# Binding a charged, partly hydrophobic surface on an ArsR regulator

How does an antibody cover a surface where charged and oily side chains lie side by side? Burying nonpolar groups is generally favorable, but a charge stripped of water needs a polar partner in return. The mostly helical site on this target, an ArsR family transcriptional regulator from Aeromonas, poses that problem to a ranked series of antibody Fv variants. All structures and binding effects here are computed estimates that only experiments could confirm.

Target sequence: MSGKEFVLEDQRLIILKELKDQNGYETNDSILDVVLESWGHRISRDAVRTQICWLEEQNLVTTRTMGEYLIAKLTSRGFDVAKGDATVPGVKKPRPE

Starting Fv: VH: QVQLVQSGAEVKKPGSSVKVSCKASGGTSSDYDRHWVRQAPGQGLEWMGIILLSRGSTYYNQRFKGRVTITADESTSTAYMELSSLRSEDTAVYYCARRGERHRNTRLMGVWGQGTLVTVSS VL: DIVMTQTPLSLSVTPGQPASISCRSSQSIPPFLGLILLHWYLQKPGQSPQLLIYEASNRFSGVPDRFSGSGSGTDFTLKISRVEAEDVGVYYCMQSKRLLLTFGQGTKLEIK

Here is the predicted structure of the unmutated complex.
């Protein structure tokens, strides 16, 4: 696994865990950008959207557009992956609780 | 060691605004985040919000929604907190803080400014 | 909001004796990316707060080894093995599991 792949897997896990902690298991790309930056991942809003779209392709989130915001919402499988009850290649495995 | 130096004490009337500055100097790590925390006389600490300096991204405590604005000038390593529609219960010491030199996690306030007393009275 | 509740709110300790402060969170703080996002601060009289313990059990730079932190889930403890006069002040726990950072109400430590 390359260093870039490890970084992307970490970003994806952070997104899923943040969605799990949000009311309604959803939030927008602008909030997720702040969350990622708070964990040392300084990436563009376009890069955040790319990760959200990747997660949607894996059926871990659904998305919708609201004005200029992209809203991501956890699926049941996304919730299980964020919790550590399921594993998906391309998402960092969370530590057991 | 990095130091955070805040602007001086202020006395304000109800309904006005105050803007407190917080400049970082020294240290060996990138200046990346600035938190604001307040403490009313005899009371505990209340977190107000954060700004991430490179892009100006902010997140606020909803208790202050609509009244607090946090800004920054990355070129001068200075953050600002503006609190509007001041009331007597806003009388407090306002602190800025940032991550420690060895910590990349910006949610950990390892370095604190000296505090700025804002007094709101008629 | 994650509510942090400290006990006791005040304690008075003879120099050289141990002290123990508890912090309980309204929600579990499980490891996030391998880190327990629970921290302890000390505010000495007339001073700004200072970080003592980060991530439940790690001493911040310059903090004497008589300070230790422990705990998991919802229950966390700060211990001072031998209280010294310079330890007087108000101790706060703080969680950073959420971007909305919240502090406990504080525990005032005094010397008898």

Numbering runs sequentially along each chain, without an antibody scheme. Binder residues are marked heavy or light, and each trial modifies the incumbent, the best design so far.

## The charged flanks and the region around target Trp39

Trial 1. Does tryptophan in place of heavy Arg55, with isoleucine in place of heavy Tyr59, give better affinity than the starting design has?

Prediction: No, poorer affinity. In CDR-H2, the arginine forms a salt bridge with target Asp33 and a hydrogen bond to the backbone of target Ile43, while the tyrosine rests on target Ile31. The variant cannot be placed reliably on the target, and neither substitution can be blamed alone.

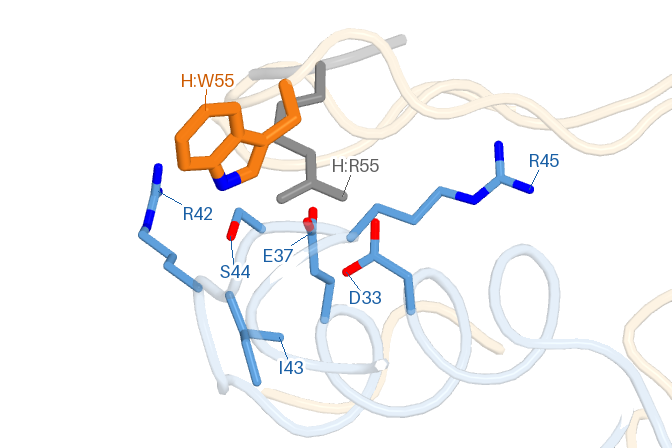
Tryptophan in place of heavy Arg55 near target Asp33, Glu37 and Ile43, with the old side chain gray, the new one orange and target residues blue. Dashes in these pictures mark polar contacts in a single prediction; a bond that most other predictions lack is treated as absent in the text.

Trial 2. Does arginine in place of light Lys97 impair binding?

Prediction: Yes, binding is impaired. This CDR-L3 lysine pairs with target Asp21. Arginine keeps the charge, so its broader tip may fit less well, although the variant's structure is too uncertain to show this.

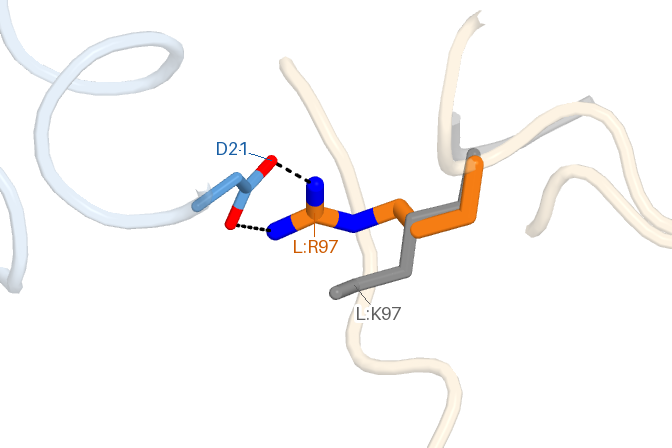
Arginine in place of light Lys97, beside target Asp21.

Trial 3. Would threonine in place of heavy Arg107 be preferred over the incumbent for engaging the target?

Prediction: No, the incumbent binds better. From CDR-H3, the arginine hydrogen-bonds to target Ser38 and lies against target Trp39. Threonine is probably too short to do both, but its own contacts remain unresolved.

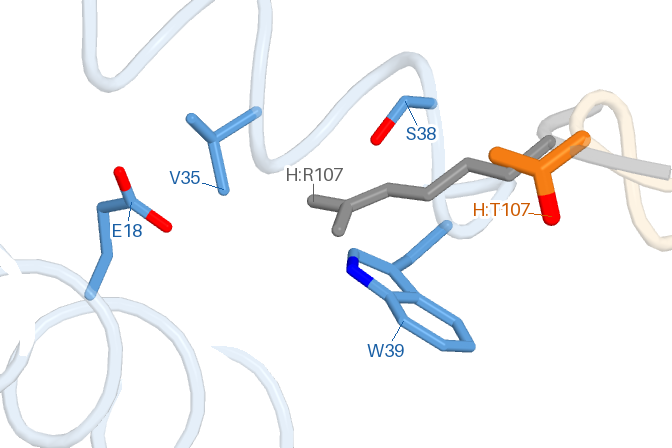
Threonine in place of heavy Arg107, laid onto the earlier design's pose near target Ser38 and Trp39.

Trial 4. Does arginine in place of light Pro30, with proline in place of light Leu35, improve binding, or is the pair a liability?

Prediction: It is a liability. The original CDR-L1 residues only graze the target, the proline at Glu97 and the leucine at Trp39, so their contacts explain little. No dependable pose emerges for the variant. Because proline restricts the backbone, removing one and adding another may reshape the loop.

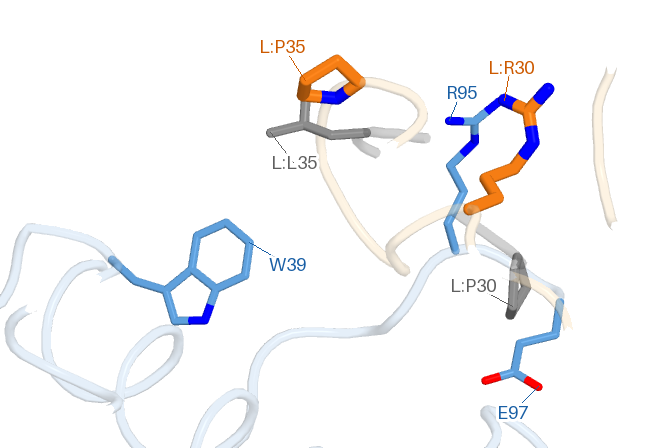
Arginine in place of light Pro30 and proline in place of light Leu35, with target Trp39, Arg95 and Glu97.

Trial 5. Does glutamate in place of heavy Arg55 give better affinity than the incumbent has?

Prediction: No, poorer affinity. A negative side chain replaces the positive partner of target Asp33, with target Glu37 also nearby. Repulsion is a reasonable inference, though the new geometry is uncertain.

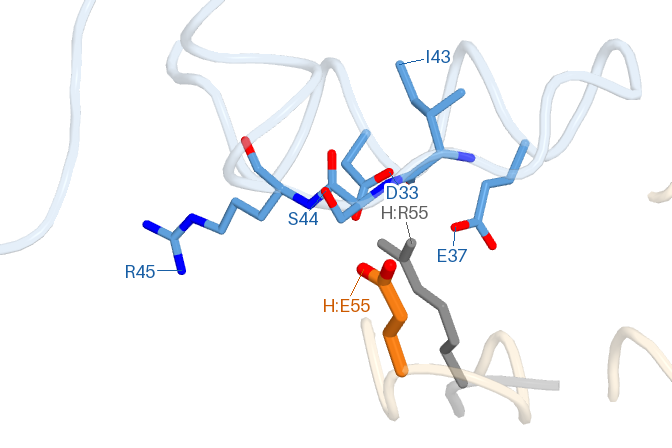
Glutamate in place of heavy Arg55, near target Asp33 and Glu37.

Trial 6. Does aspartate in place of light Phe32 impair binding?

Prediction: Yes, binding is impaired. The phenyl ring in CDR-L1 sits against target Lys17 and Trp39. The variant yields no trustworthy structure, but a small, charged aspartate is presumably a poor cover for an indole ring and the hydrocarbon stem of a lysine.

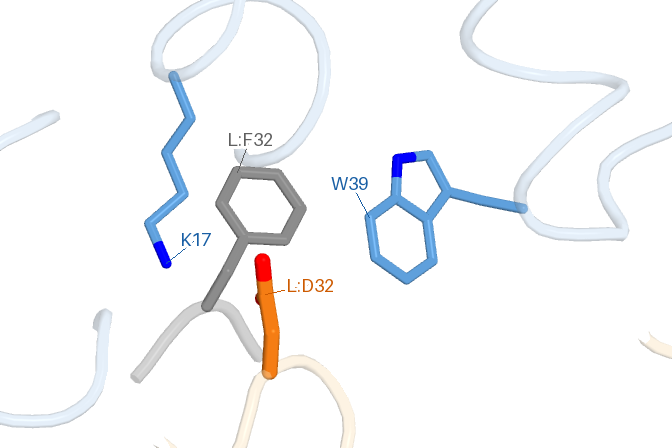
Aspartate in place of light Phe32, with target Lys17 and Trp39.

## Heavy loops along the end of the target helix

Trial 7. Would a variant with glycine in place of heavy Ser54 and serine in place of heavy Asn105 be preferred over the incumbent?

Prediction: Yes, it binds better. Heavy position 54 gives up its hydrogen bond to target Glu37 and now only brushes that residue and target Arg42. Heavy Ser105 lies against target Trp39 as the asparagine does, and heavy Arg55 gains packing against target Ile43. Smaller residues may let the loops settle more comfortably, but their separate effects are unknown. Both substitutions pass into the new incumbent.

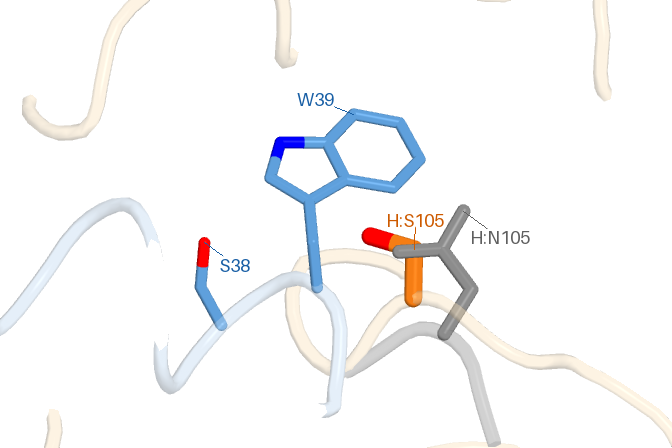
Serine in place of heavy Asn105, near target Ser38 and Trp39.

Trial 8. Does isoleucine in place of heavy Arg104 improve binding, or is it a liability?

Prediction: It is a liability. This CDR-H3 arginine forms a salt bridge with target Asp10 and a hydrogen bond to the backbone of target Trp39. Isoleucine can supply neither and merely skims target Gly40, which likely accounts for the decline. Light Phe32 gains contact with target Ile14, but light Leu33 and Leu35 lose target Trp39, and heavy Arg55 loses target Ile43.

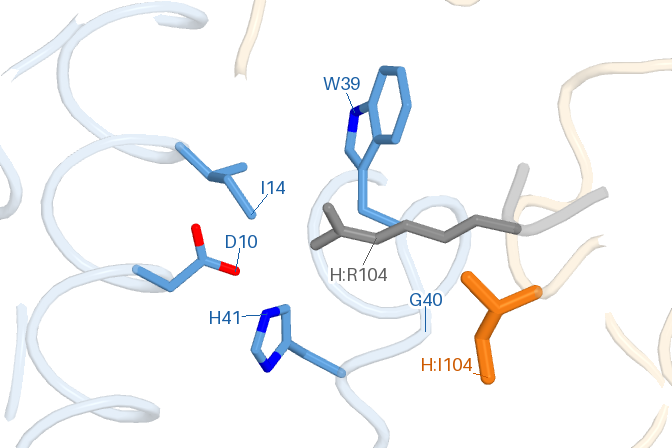
Isoleucine in place of heavy Arg104, with target Asp10, Trp39 and Gly40.

Trial 9. Does serine in place of heavy Arg55 give better affinity than the incumbent has?

Prediction: No, poorer affinity. In this incumbent, arginine pairs with target Asp33 and Glu37 and stretches across target Ile43 and Ser44. Serine only hydrogen-bonds to target Glu37, suggesting that it lacks reach. Heavy Arg107 gains a salt bridge to target Glu18, but hydrogen bonds disappear between heavy Ser57 and target Glu37, and between the heavy Thr106 side chain and the target Ser38 backbone.

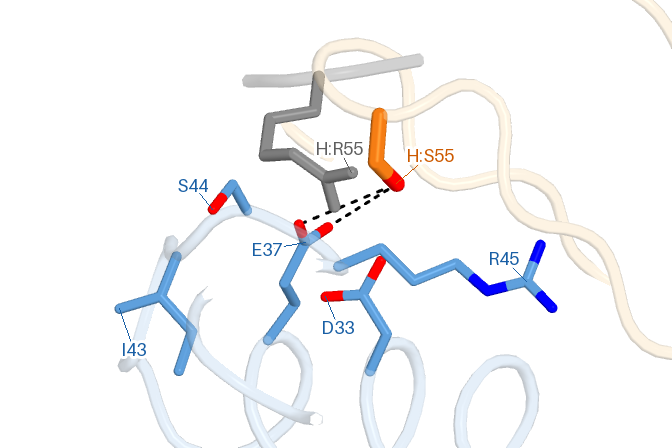
Serine in place of heavy Arg55, near target Glu37, Ile43 and Ser44.

## Side chains facing the target helices

Trial 10. Does phenylalanine in place of light Leu99 impair binding?

Prediction: Yes, binding is impaired. The CDR-L3 leucine nestles against target Val34 and Val35, and phenylalanine reaches these as well as target Ser38. However, heavy Arg55 loses its packing with target Ile43, heavy Ser57 its bond to target Glu37, and heavy Arg104 its bond to the target Trp39 backbone. The larger ring may nudge the target away from the heavy chain.

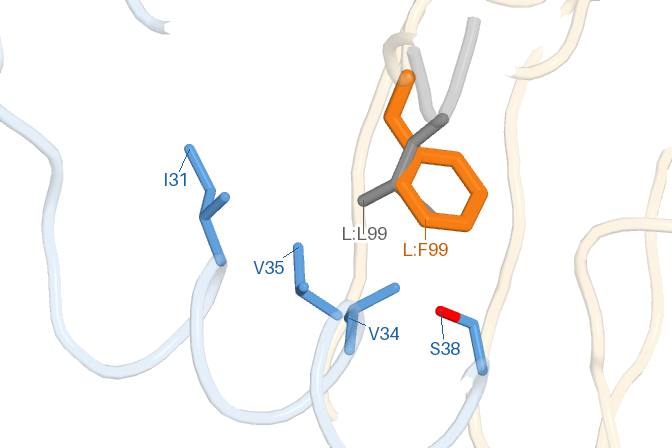
Phenylalanine in place of light Leu99, with target Val34, Val35 and Ser38.

Trial 11. Would methionine in place of light Phe32 be preferred over the incumbent?

Prediction: No, the incumbent binds better. Both side chains meet target Lys17 and Trp39, so a flat, rigid ring may simply suit this surface better than a flexible chain. Elsewhere, light Pro30 gains contact with target Glu97, while heavy Arg55 leaves target Ile43 and heavy Arg104 loses its bond to the target Trp39 backbone.

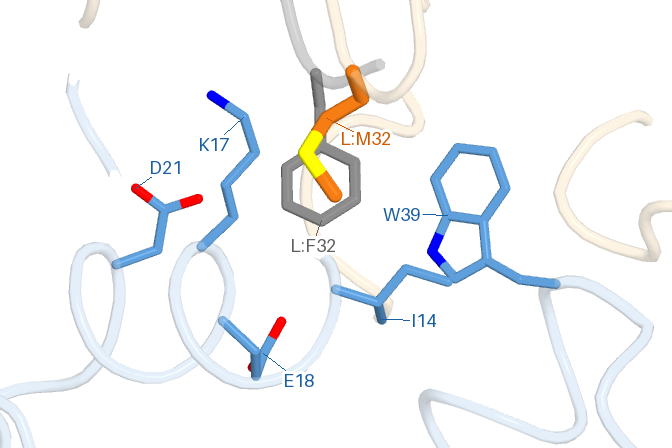
Methionine in place of light Phe32, near target Lys17 and Trp39.

Trial 12. Does histidine in place of heavy Ser57, with serine in place of light Leu99, improve binding, or is the pair a liability?

Prediction: It is a severe liability. The incumbent's serine hydrogen-bonds to target Glu37, and its leucine covers target Val34 and Val35. Histidine may crowd the polar site while the new serine leaves the valines exposed. With no reliable pose and both changes made together, the cause stays open.

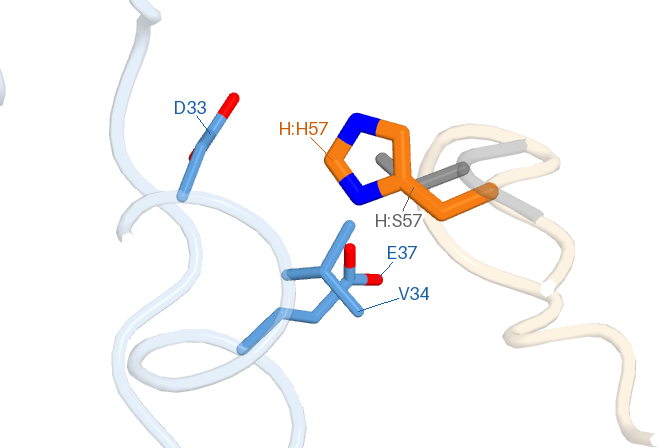
Histidine in place of heavy Ser57, with target Asp33, Val34 and Glu37.

Trial 13. Does lysine in place of light Arg98 give better affinity than the incumbent has?

Prediction: No, about equal affinity. Either residue in this CDR-L3 position hydrogen-bonds to the backbone of target Asp21, which plausibly explains the tolerance. The incumbent keeps its arginine.

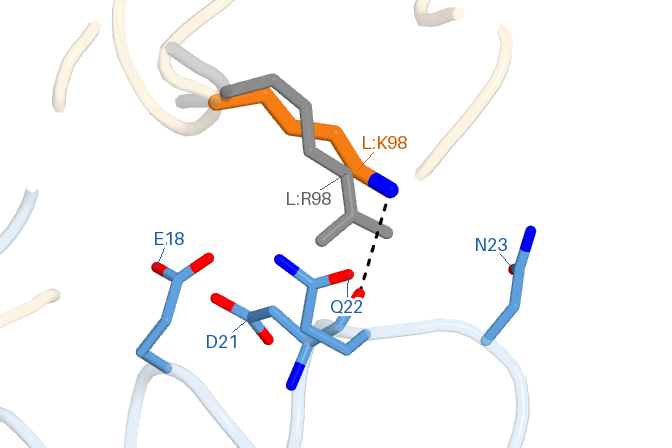
Lysine in place of light Arg98, near target Asp21 and Gln22.

## The heavy chain around target Glu37 and Ser38

Trial 14. Does methionine in place of heavy Arg55 impair binding?

Prediction: No, it improves binding. The salt bridges to target Asp33 and Glu37 vanish, yet methionine lies along target Glu37, Ile43 and Ser44. Taken with the serine and glutamate results, this suggests that a long, flexible nonpolar stretch matters more here than positive charge. Salt bridges do not always repay the cost of removing water from their charges. Methionine is carried forward.

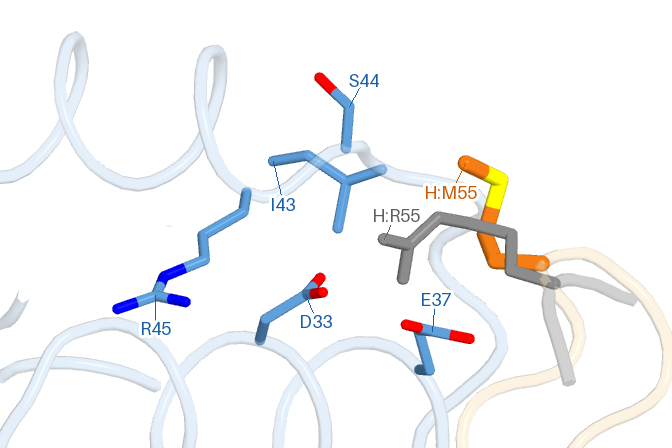
Methionine in place of heavy Arg55, with target Asp33, Glu37, Ile43 and Ser44.

Trial 15. Would arginine in place of heavy Ser57 be preferred over the incumbent?

Prediction: No, the incumbent binds better. Arginine trades serine's hydrogen bond to target Glu37 for salt bridges with target Asp33 and Glu37, and it leans on target Asp33 and Val34. The backbones of heavy Gly54 and Met55 also gain bonds to target Glu37. Yet the methionine comes away from target Ile43 and Ser44, a loss that may outweigh the added polar contacts.

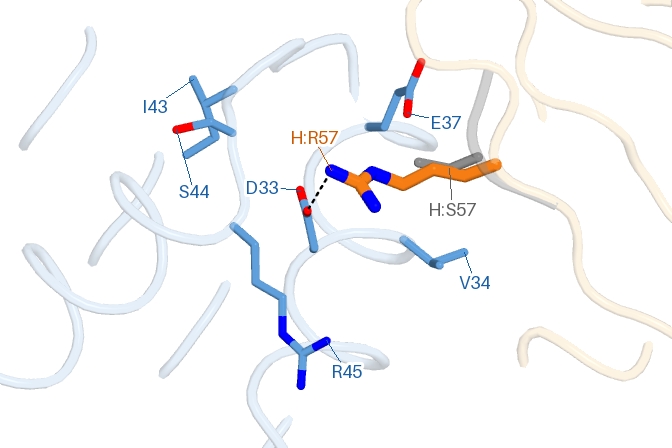
Arginine in place of heavy Ser57, near target Asp33, Val34 and Glu37.

Trial 16. Does phenylalanine in place of heavy Leu52 improve binding, or is it a liability?

Prediction: It improves binding. This CDR-H2 leucine touches target Val34, Glu37 and Ser38, and phenylalanine keeps all but the valine. Meanwhile heavy Tyr32, in CDR-H1, gains packing against target Glu37 and Gly40 and a hydrogen bond to the target His41 backbone. The benefit may therefore come partly from better seating of a neighboring loop. Phenylalanine joins the incumbent.

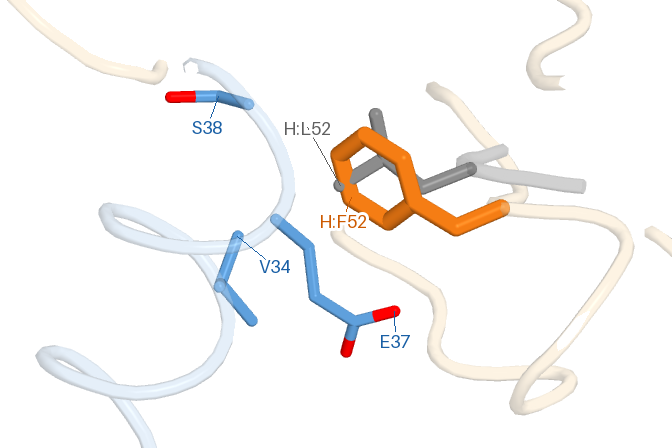
Phenylalanine in place of heavy Leu52, with target Val34, Glu37 and Ser38.

Trial 17. Does leucine in place of heavy Phe52, with glycine in place of heavy Thr106, give better affinity than the incumbent has?

Prediction: No, far poorer affinity. Leucine touches only target Glu37. Glycine preserves the backbone-to-backbone bond from CDR-H3 to target Ser38 but lacks threonine's side-chain hydrogen bond and packing there. Heavy Tyr32 loses its packing with target Glu37 and its bond to target His41, and heavy Tyr59 leaves target Val34, although light Lys97 and Arg98 gain contacts with target Asp21. Reversing the previous trial probably explains part of the drop, but the glycine is never tested alone.

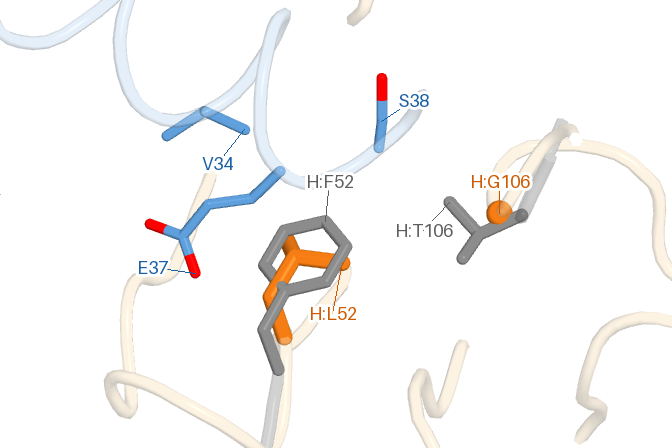
Leucine in place of heavy Phe52 and glycine in place of heavy Thr106, near target Val34, Glu37 and Ser38.

## The interface as a whole

The best design is the trial 16 variant, predicted to bind far better than the start. It carries heavy Phe52, Gly54, Met55 and Ser105, with the light chain unchanged.

Final Fv: VH: QVQLVQSGAEVKKPGSSVKVSCKASGGTSSDYDRHWVRQAPGQGLEWMGIIFLGMGSTYYNQRFKGRVTITADESTSTAYMELSSLRSEDTAVYYCARRGERHRSTRLMGVWGQGTLVTVSS VL: DIVMTQTPLSLSVTPGQPASISCRSSQSIPPFLGLILLHWYLQKPGQSPQLLIYEASNRFSGVPDRFSGSGSGTDFTLKISRVEAEDVGVYYCMQSKRLLLTFGQGTKLEIK

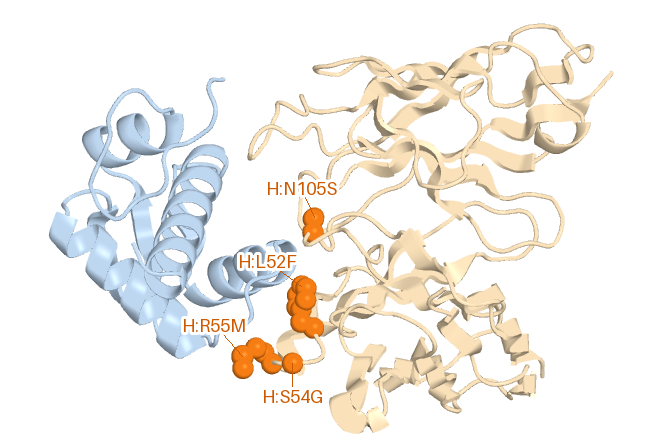
The whole final complex, with the target pale blue, the binder pale orange and side chains that differ from the start as orange spheres.

The predictions favor a binder that encloses target Glu37, Ser38 and Trp39. Around the glutamate, they prefer an aromatic ring at heavy 52, a small hydrogen-bond donor at heavy 57, and a long, flexible, uncharged side chain at heavy 55 that reaches target Ile43 and Ser44. Heavy Tyr32 bonds to the nearby target backbone, while heavy Thr106 and Arg107 hold target Ser38. The small residues at heavy 54 and 105 are supported only as a pair.

Against target Trp39, the favored arrangement is an aromatic ring at light 32 accompanied by the CDR-L1 leucines, while target Val34 and Val35 suit a leucine-sized group at light 99. Positive charge appears useful at particular positions, notably heavy Arg104 opposite target Asp10, and lysine is preferred to arginine at light 97.

The predictions argue against acidic residues at heavy 55 or light 32, short side chains at heavy 55 or 107, and extra bulk at heavy 57 or light 99. On this surface, a substitution that adds local contacts can still weaken predicted binding when other residues lose theirs.